The surface covered by this nanobody lay on a glutaredoxin family protein from Virgibacillus. It comprised a strand bearing methionine and leucine, a loop containing glycine and phenylalanine, and parts of helices with charged side chains. All structures were modelled, so every effect on binding described here is a prediction and not a measurement.

Target sequence: MNERNVIVYVSDDCSQCDKLLAHLNTLNVNFQTKNVSENHEYMEQLQEKGVFGTPVTFVDDQMVLGLQKNKINRILSAGNQGSTFFSSEYGSY

Starting nanobody: QVQLQESGGGLVQPGGSLRLSCAASGSVSDIELAGWYRQPPGKQREWVATINDEDITYYADSVKGRFAISRDNAKNTVYLQMNDLKPEDTAVYYCNALIDGRVSWGQGTQVTVSS

Predicted structure:
């Protein structure tokens, strides 16, 4: 089980997405991309969370809208030890 | 830490209106997103409406034209105006808010649309 789960939702023809991915690469962060232009299910996942735009970055249980480099850096640097995926998904429980 | 509390639910006849409120308290910083969700009896919770920090709004198809989300920054409160209510709008309504990367949820308020 990996220590940080980083997922980035992106779309085609999105300069902010390109800048965000470049930023994550300079940090040597492993991440998974989900391209909403290639798979409509990814867009539905965002809309069910009330999100209408890309990029969107999830770091474990935290969500960062748009190109917010400083917020991403702070969340990654915090190294949230012991965080749980189960308790943070929309706080539905 | 932020606490969200919904209010304004109740029993209403079909065609009626209700206004839900979602008051944020605690160490409230900028709210980047706020939303309303509902859980009908025996069904999964579903998204209803969202308002972002630019006051741009989005709605589920089932409520477009009948519901309006808004916010009052001075009161740290988010509203859902529900007009032309139908029995299928019966649900527990929840608000949420994205603040500093974390999503907080309210406890829910019951809305019942019945004769």
């Amino acid at each position: 089980m990996n220590e940080r789960n980083v997922i980035v939702y992106v779309s085609d023809d999105c300069s902010q997405c390109d800048k965000l991915l470049a930023h994550l690469n300079t940090l040597n962060v492993n991440f998974q991309t989900k391209n909403v232009s290639e798979n409509h299910e990814y867009m539905e996942q965002l809309q069910e969370k009330g999100v209408f735009g890309t990029p969107v970055t999830f770091v474990d249980d935290q969500m960062v809208l748009g190109l917010q480099k400083n917020k991403i850096n702070r969340i990654l640097s915090a190294g949230n030890q012991g965080s749980t995926f189960f308790s943070s998904e929309y706080g539905s429980y | 830490q932020v606490q969200l509390q919904e209010s304004g639910g109740g029993l209403v006849q079909p065609g009626g209106s209700l206004r839900l409120s979602c008051a944020a308290s605690g160490s409230v910083s900028d709210i980047e997103l706020a939303g309303w969700y509902r859980q009908p009896p025996g069904k999964q919770r579903e998204w209803v409406a969202t308002i972002n920090d630019e006051d741009i709004t989005y709605y589920a198809d089932s409520v477009k034209g009948r519901f309006a989300i808004s916010r009052d920054n001075a009161k740290n409160t988010v509203y859902l105006q529900m007009n032309d209510l139908k029995p299928e709008d019966t649900a527990v309504y929840y608000c949420n808010a994205l603040i500093d990367g974390r999503v907080s949820w309210g406890q829910g308020t019951q809305v019942t649309v019945s004769s």

Residues are numbered sequentially along each chain, without an antibody numbering scheme. In the starting model, the binder's CDR3 lay along the target's strand around Met63, while CDR2 and the framework residues Tyr37 and Trp47 met the region from target Glu48 to Phe52. CDR1 reached target Leu65, Gln68 and Lys71. Each design was made from, and compared with, the best design so far.

The first mutation, Thr50Asn in CDR2, was predicted to destabilize the complex severely. The binder's threonine had rested against target Gly50, whereas the asparagine design could not be placed on the target with confidence. Glycine lets a partner come close to the backbone, and the longer amide may have been too bulky there.

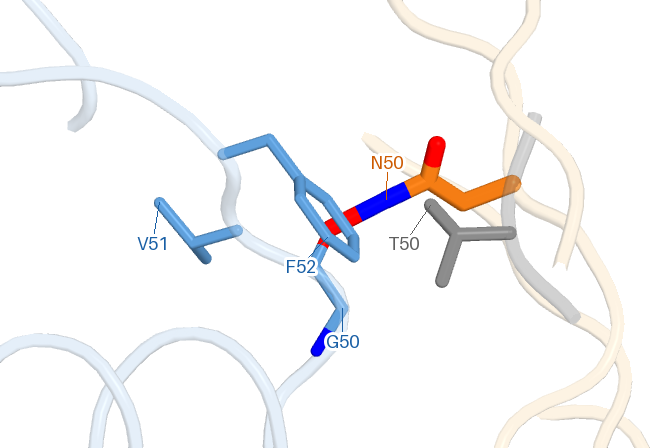
Thr50Asn beside target Gly50, Val51 and Phe52, with the old side chain gray, the new one orange and target residues blue, as in all close-ups. Each close-up shows one of several predicted models, with close polar atoms joined by dashes; some don't hold up in repeat predictions, and the text doesn't count them.

With Thr50Ser, computed binding went up. Serine stayed against target Gly50 and added a hydrogen bond to its backbone. Removing threonine's methyl group probably let the hydroxyl turn toward that partner. This became the best design so far.

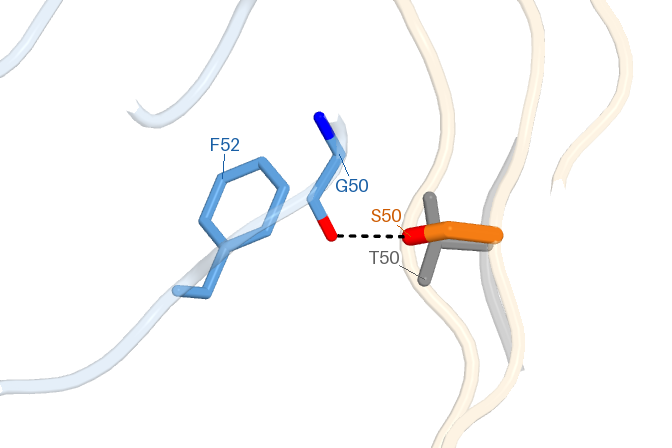
Thr50Ser with target Gly50 and Phe52.

Ser50Arg made the modelled interaction much weaker. Serine's close, hydrogen-bonded fit against target Gly50 gave way to an uncertain binding arrangement. Like asparagine, arginine was probably too large for the site, so serine stayed.

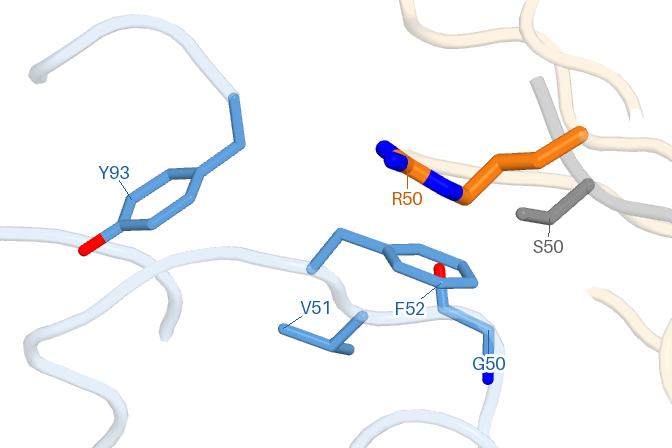
Ser50Arg with target Gly50, Val51, Phe52 and Tyr93.

Further along CDR2, Tyr58Val was predicted to diminish binding greatly. Both the old and the new side chain touched target Phe52, so the mere presence of that contact did not explain the result. A short, branched group may have been a poor substitute for a broad ring lying against another ring.

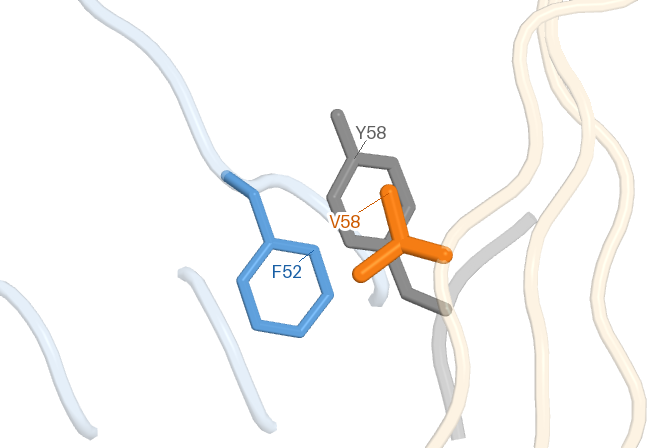
Tyr58Val with target Phe52.

Asn52Tyr, also in CDR2, was predicted to stabilize the complex. The binder's asparagine had made no lasting contact with the target. Tyrosine formed a hydrogen bond to the backbone of target Phe52 and leaned on target Leu65, suggesting that its reach and its combination of ring and hydroxyl suited this partly polar, partly nonpolar spot. It was carried forward alongside Ser50.

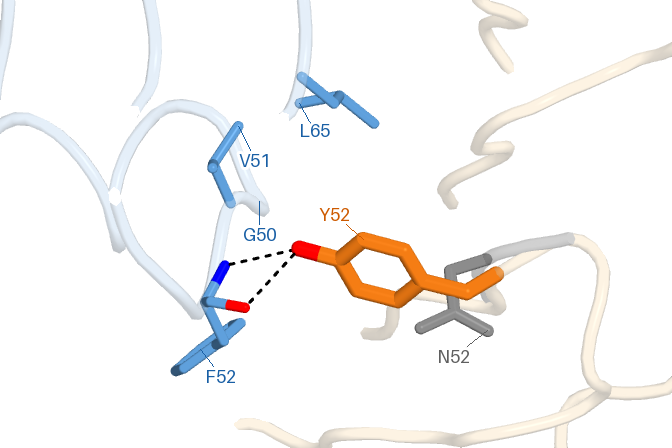
Asn52Tyr with target Gly50, Val51, Phe52 and Leu65.

In CDR3, Leu98Lys sent computed binding sharply down. Leucine had nestled against target Met63 and Leu65, but the lysine design yielded no reliable model of the complex. Burying a charge among these hydrophobic side chains would be costly, which was the likely cause.

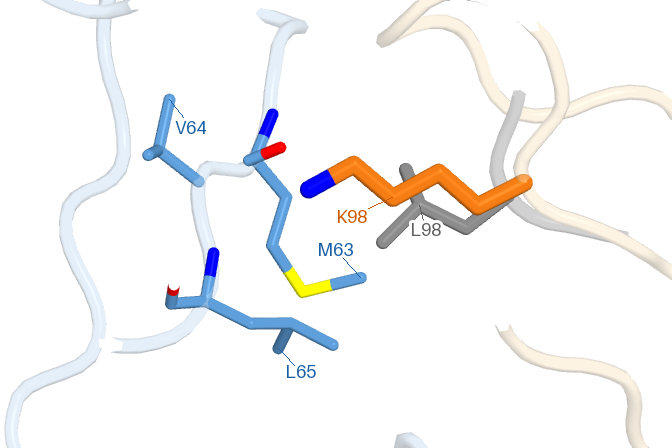
Leu98Lys, laid onto the earlier design's pose, with target Met63, Val64 and Leu65.

Tyr58Thr was predicted to destabilize the complex markedly. Where tyrosine had lain against target Phe52, threonine left the binder's placement in doubt. It resembles valine in shape, and its hydroxyl apparently could not make up for the missing ring.

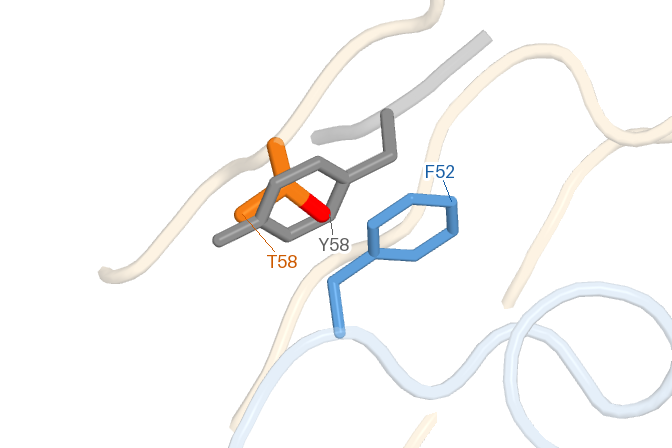
Tyr58Thr with target Phe52.

Tyr58Phe left computed binding essentially unchanged. Phenylalanine met target Phe52 as tyrosine had, implying that the ring mattered and the hydroxyl added little. With no clear gain, the binder retained Tyr58.

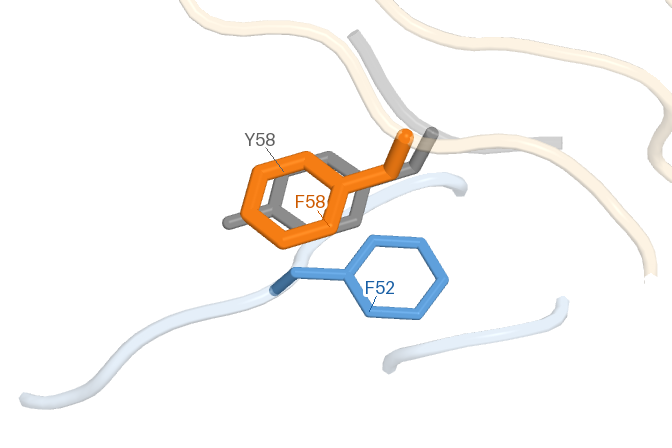
Tyr58Phe with target Phe52.

The modelled interaction became far weaker with Glu32Gly in CDR1. Glutamate had made a hydrogen bond to target Gln68 and a salt bridge with target Lys71. Glycine has no side chain to do either, and no dependable binding position emerged.

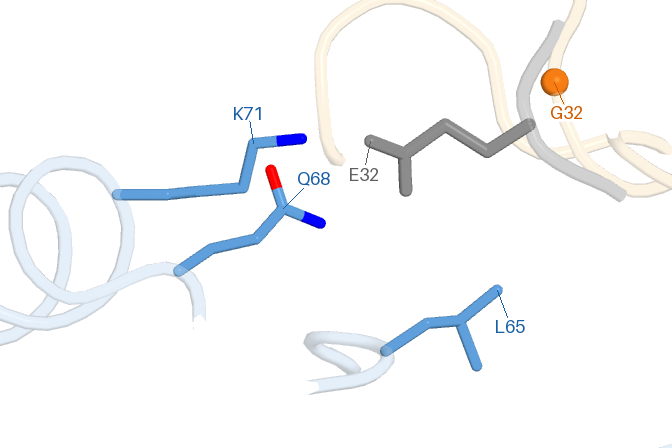
Glu32Gly, laid onto the earlier design's pose, with target Leu65, Gln68 and Lys71.

Glu32Gln was predicted to diminish binding steeply as well, again leaving the arrangement of the complex unresolved. Glutamine has nearly the shape of glutamate and can form hydrogen bonds, but it is neutral. Taken with the glycine result, this pointed to the negative charge facing target Lys71 as the important feature, and Glu32 remained.

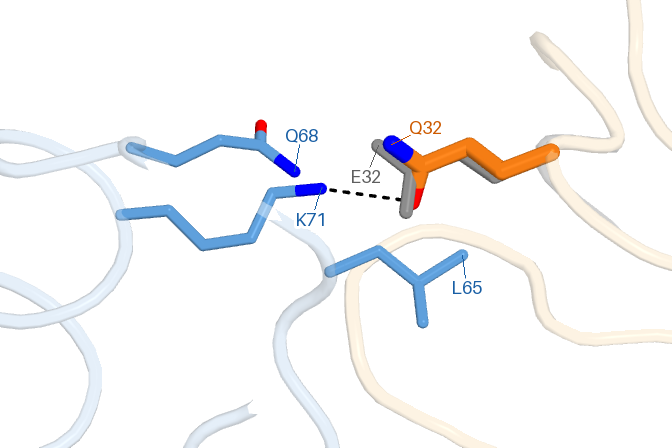
Glu32Gln with target Leu65, Gln68 and Lys71.

Gly101Ala in CDR3 was predicted to boost binding. The backbone of either residue formed a hydrogen bond with the backbone of target Met63, so no new contact accounted for the gain. Alanine is less flexible than glycine and may have steadied the loop in its bound shape. The best design so far now held Ser50, Tyr52 and Ala101.

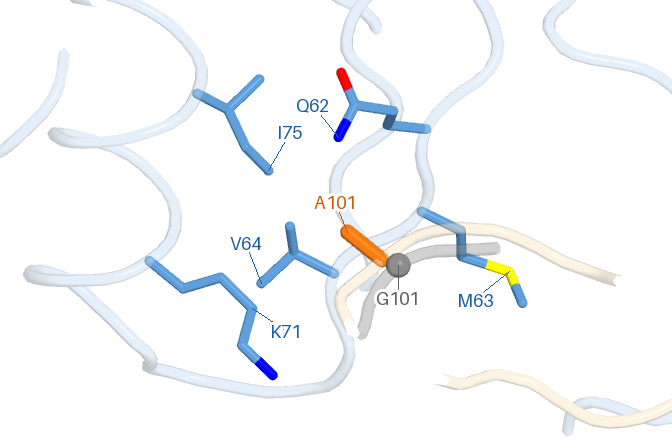
Gly101Ala with target Gln62, Met63, Val64, Lys71 and Ile75.

When Tyr58Phe was tried on this background, the modelled interaction was about as strong as before. The ring still rested on target Phe52, supporting the view that the hydroxyl was dispensable. Tyrosine was again kept.

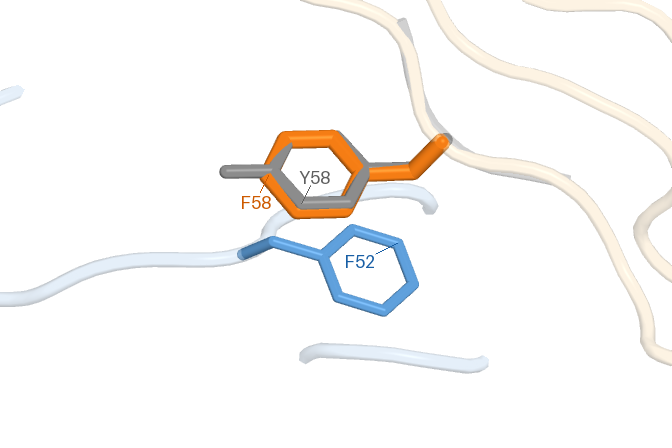
Tyr58Phe with target Phe52.

Computed binding went down with Tyr58Trp, though less drastically than with valine or threonine. Tryptophan maintained contact with target Phe52. Elsewhere, binder Glu32 came against target Leu65, while binder Tyr52 lost its hydrogen bond to the backbone of target Phe52. The larger ring system may have nudged the interface out of its earlier fit, and it was not adopted.

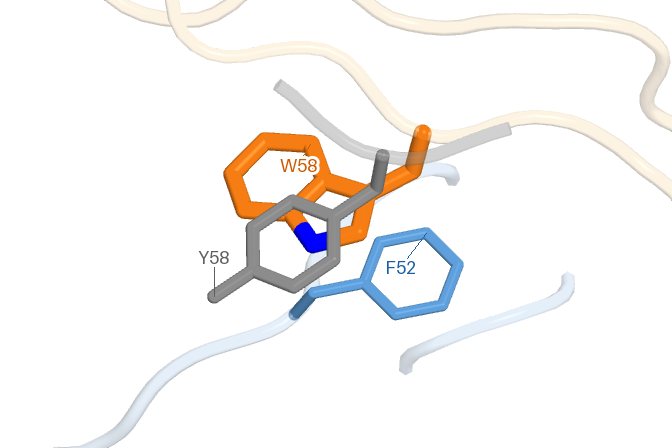
Tyr58Trp with target Phe52.

Arg102His in CDR3 had no appreciable effect on predicted binding. In the best design so far, arginine lay against target Gln62 and formed a salt bridge with target Asp61. Histidine gave up the salt bridge but stayed beside Gln62 and made a hydrogen bond to it. One polar interaction may have offset the other, and arginine was left in place.

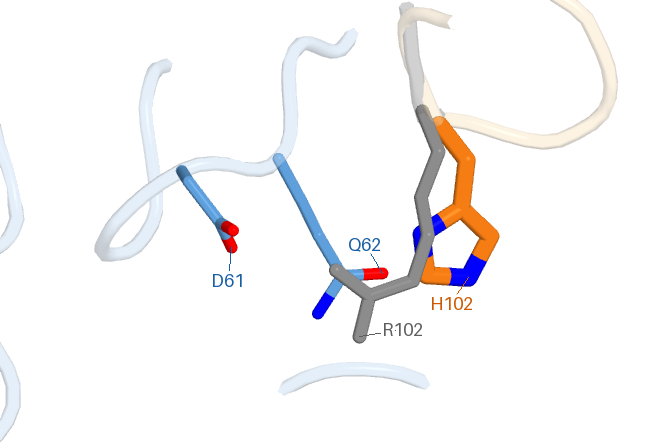
Arg102His with target Asp61 and Gln62.

At the next CDR3 position, Val103Thr was predicted neither to stabilize nor to destabilize the complex noticeably. Valine and threonine each only grazed target Met63, so exchanging a methyl for a hydroxyl probably changed little at the interface. The binder kept its valine.

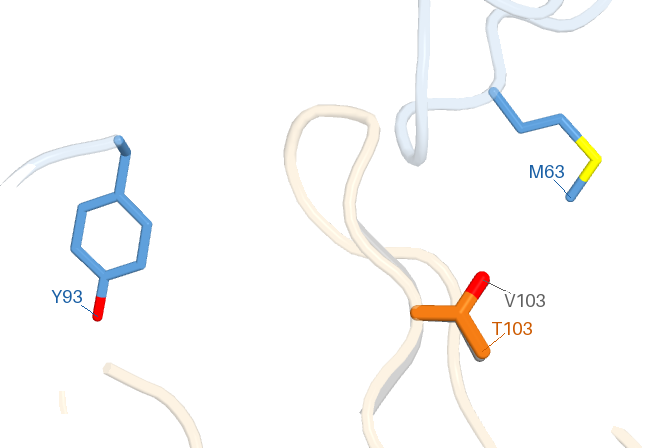
Val103Thr with target Met63 and Tyr93.

Tyr58Leu produced a large drop in computed binding. Leucine still touched target Phe52, and binder Tyr52 gained a hydrogen bond to the backbone of target Gly50, but binder Asp100 in CDR3 lost its salt bridge with target Arg74. These changes suggested a shift in how the nanobody sat. As with valine, a hydrophobic side chain without a ring seemed insufficient.

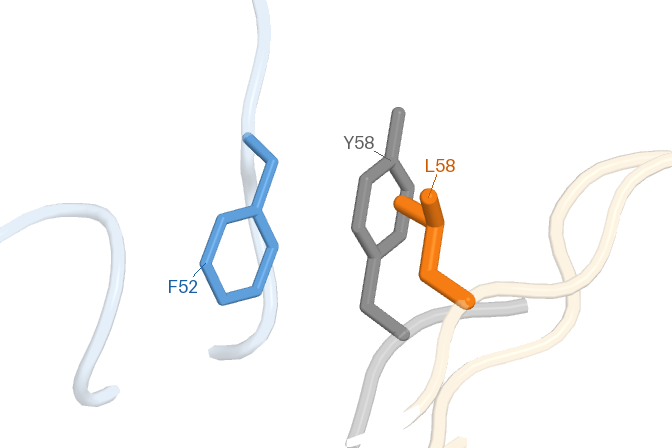
Tyr58Leu with target Phe52.

The best design overall therefore carried Thr50Ser + Asn52Tyr + Gly101Ala. Its predicted binding was far stronger than that of the starting nanobody, and its interface was modelled with confidence.

Final nanobody: QVQLQESGGGLVQPGGSLRLSCAASGSVSDIELAGWYRQPPGKQREWVASIYDEDITYYADSVKGRFAISRDNAKNTVYLQMNDLKPEDTAVYYCNALIDARVSWGQGTQVTVSS

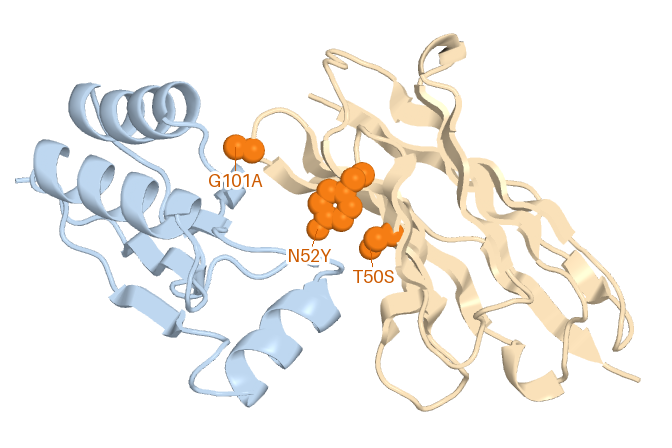
The whole final complex, with the target pale blue, the binder pale orange and the side chains that differ from the start shown as orange spheres.

Around the target's loop, the predictions favored a small hydroxyl side chain at binder position 50, able to bond to the backbone of target Gly50. They favored tyrosine at binder position 52, reaching the backbone of target Phe52 and the side chain of Leu65, and a six-membered aromatic ring, either tyrosine or phenylalanine, at binder position 58. Along the target's strand, they favored hydrophobic binder Leu98 against Met63 and Leu65, and alanine over glycine at binder position 101. An acidic side chain was preferred at binder position 32, opposite target Lys71 and Gln68.

The binder's Leu33, Tyr37, Trp47 and Asp100 also contacted the target in the final model, but they were never varied, so their preferences remained unknown. Binder positions 102 and 103 each tolerated the one alternative tried. The changes to avoid, according to the predictions, were side chains larger than threonine at binder position 50, a nonaromatic or oversized residue at 58, a positive charge at 98 and loss of the negative charge at 32.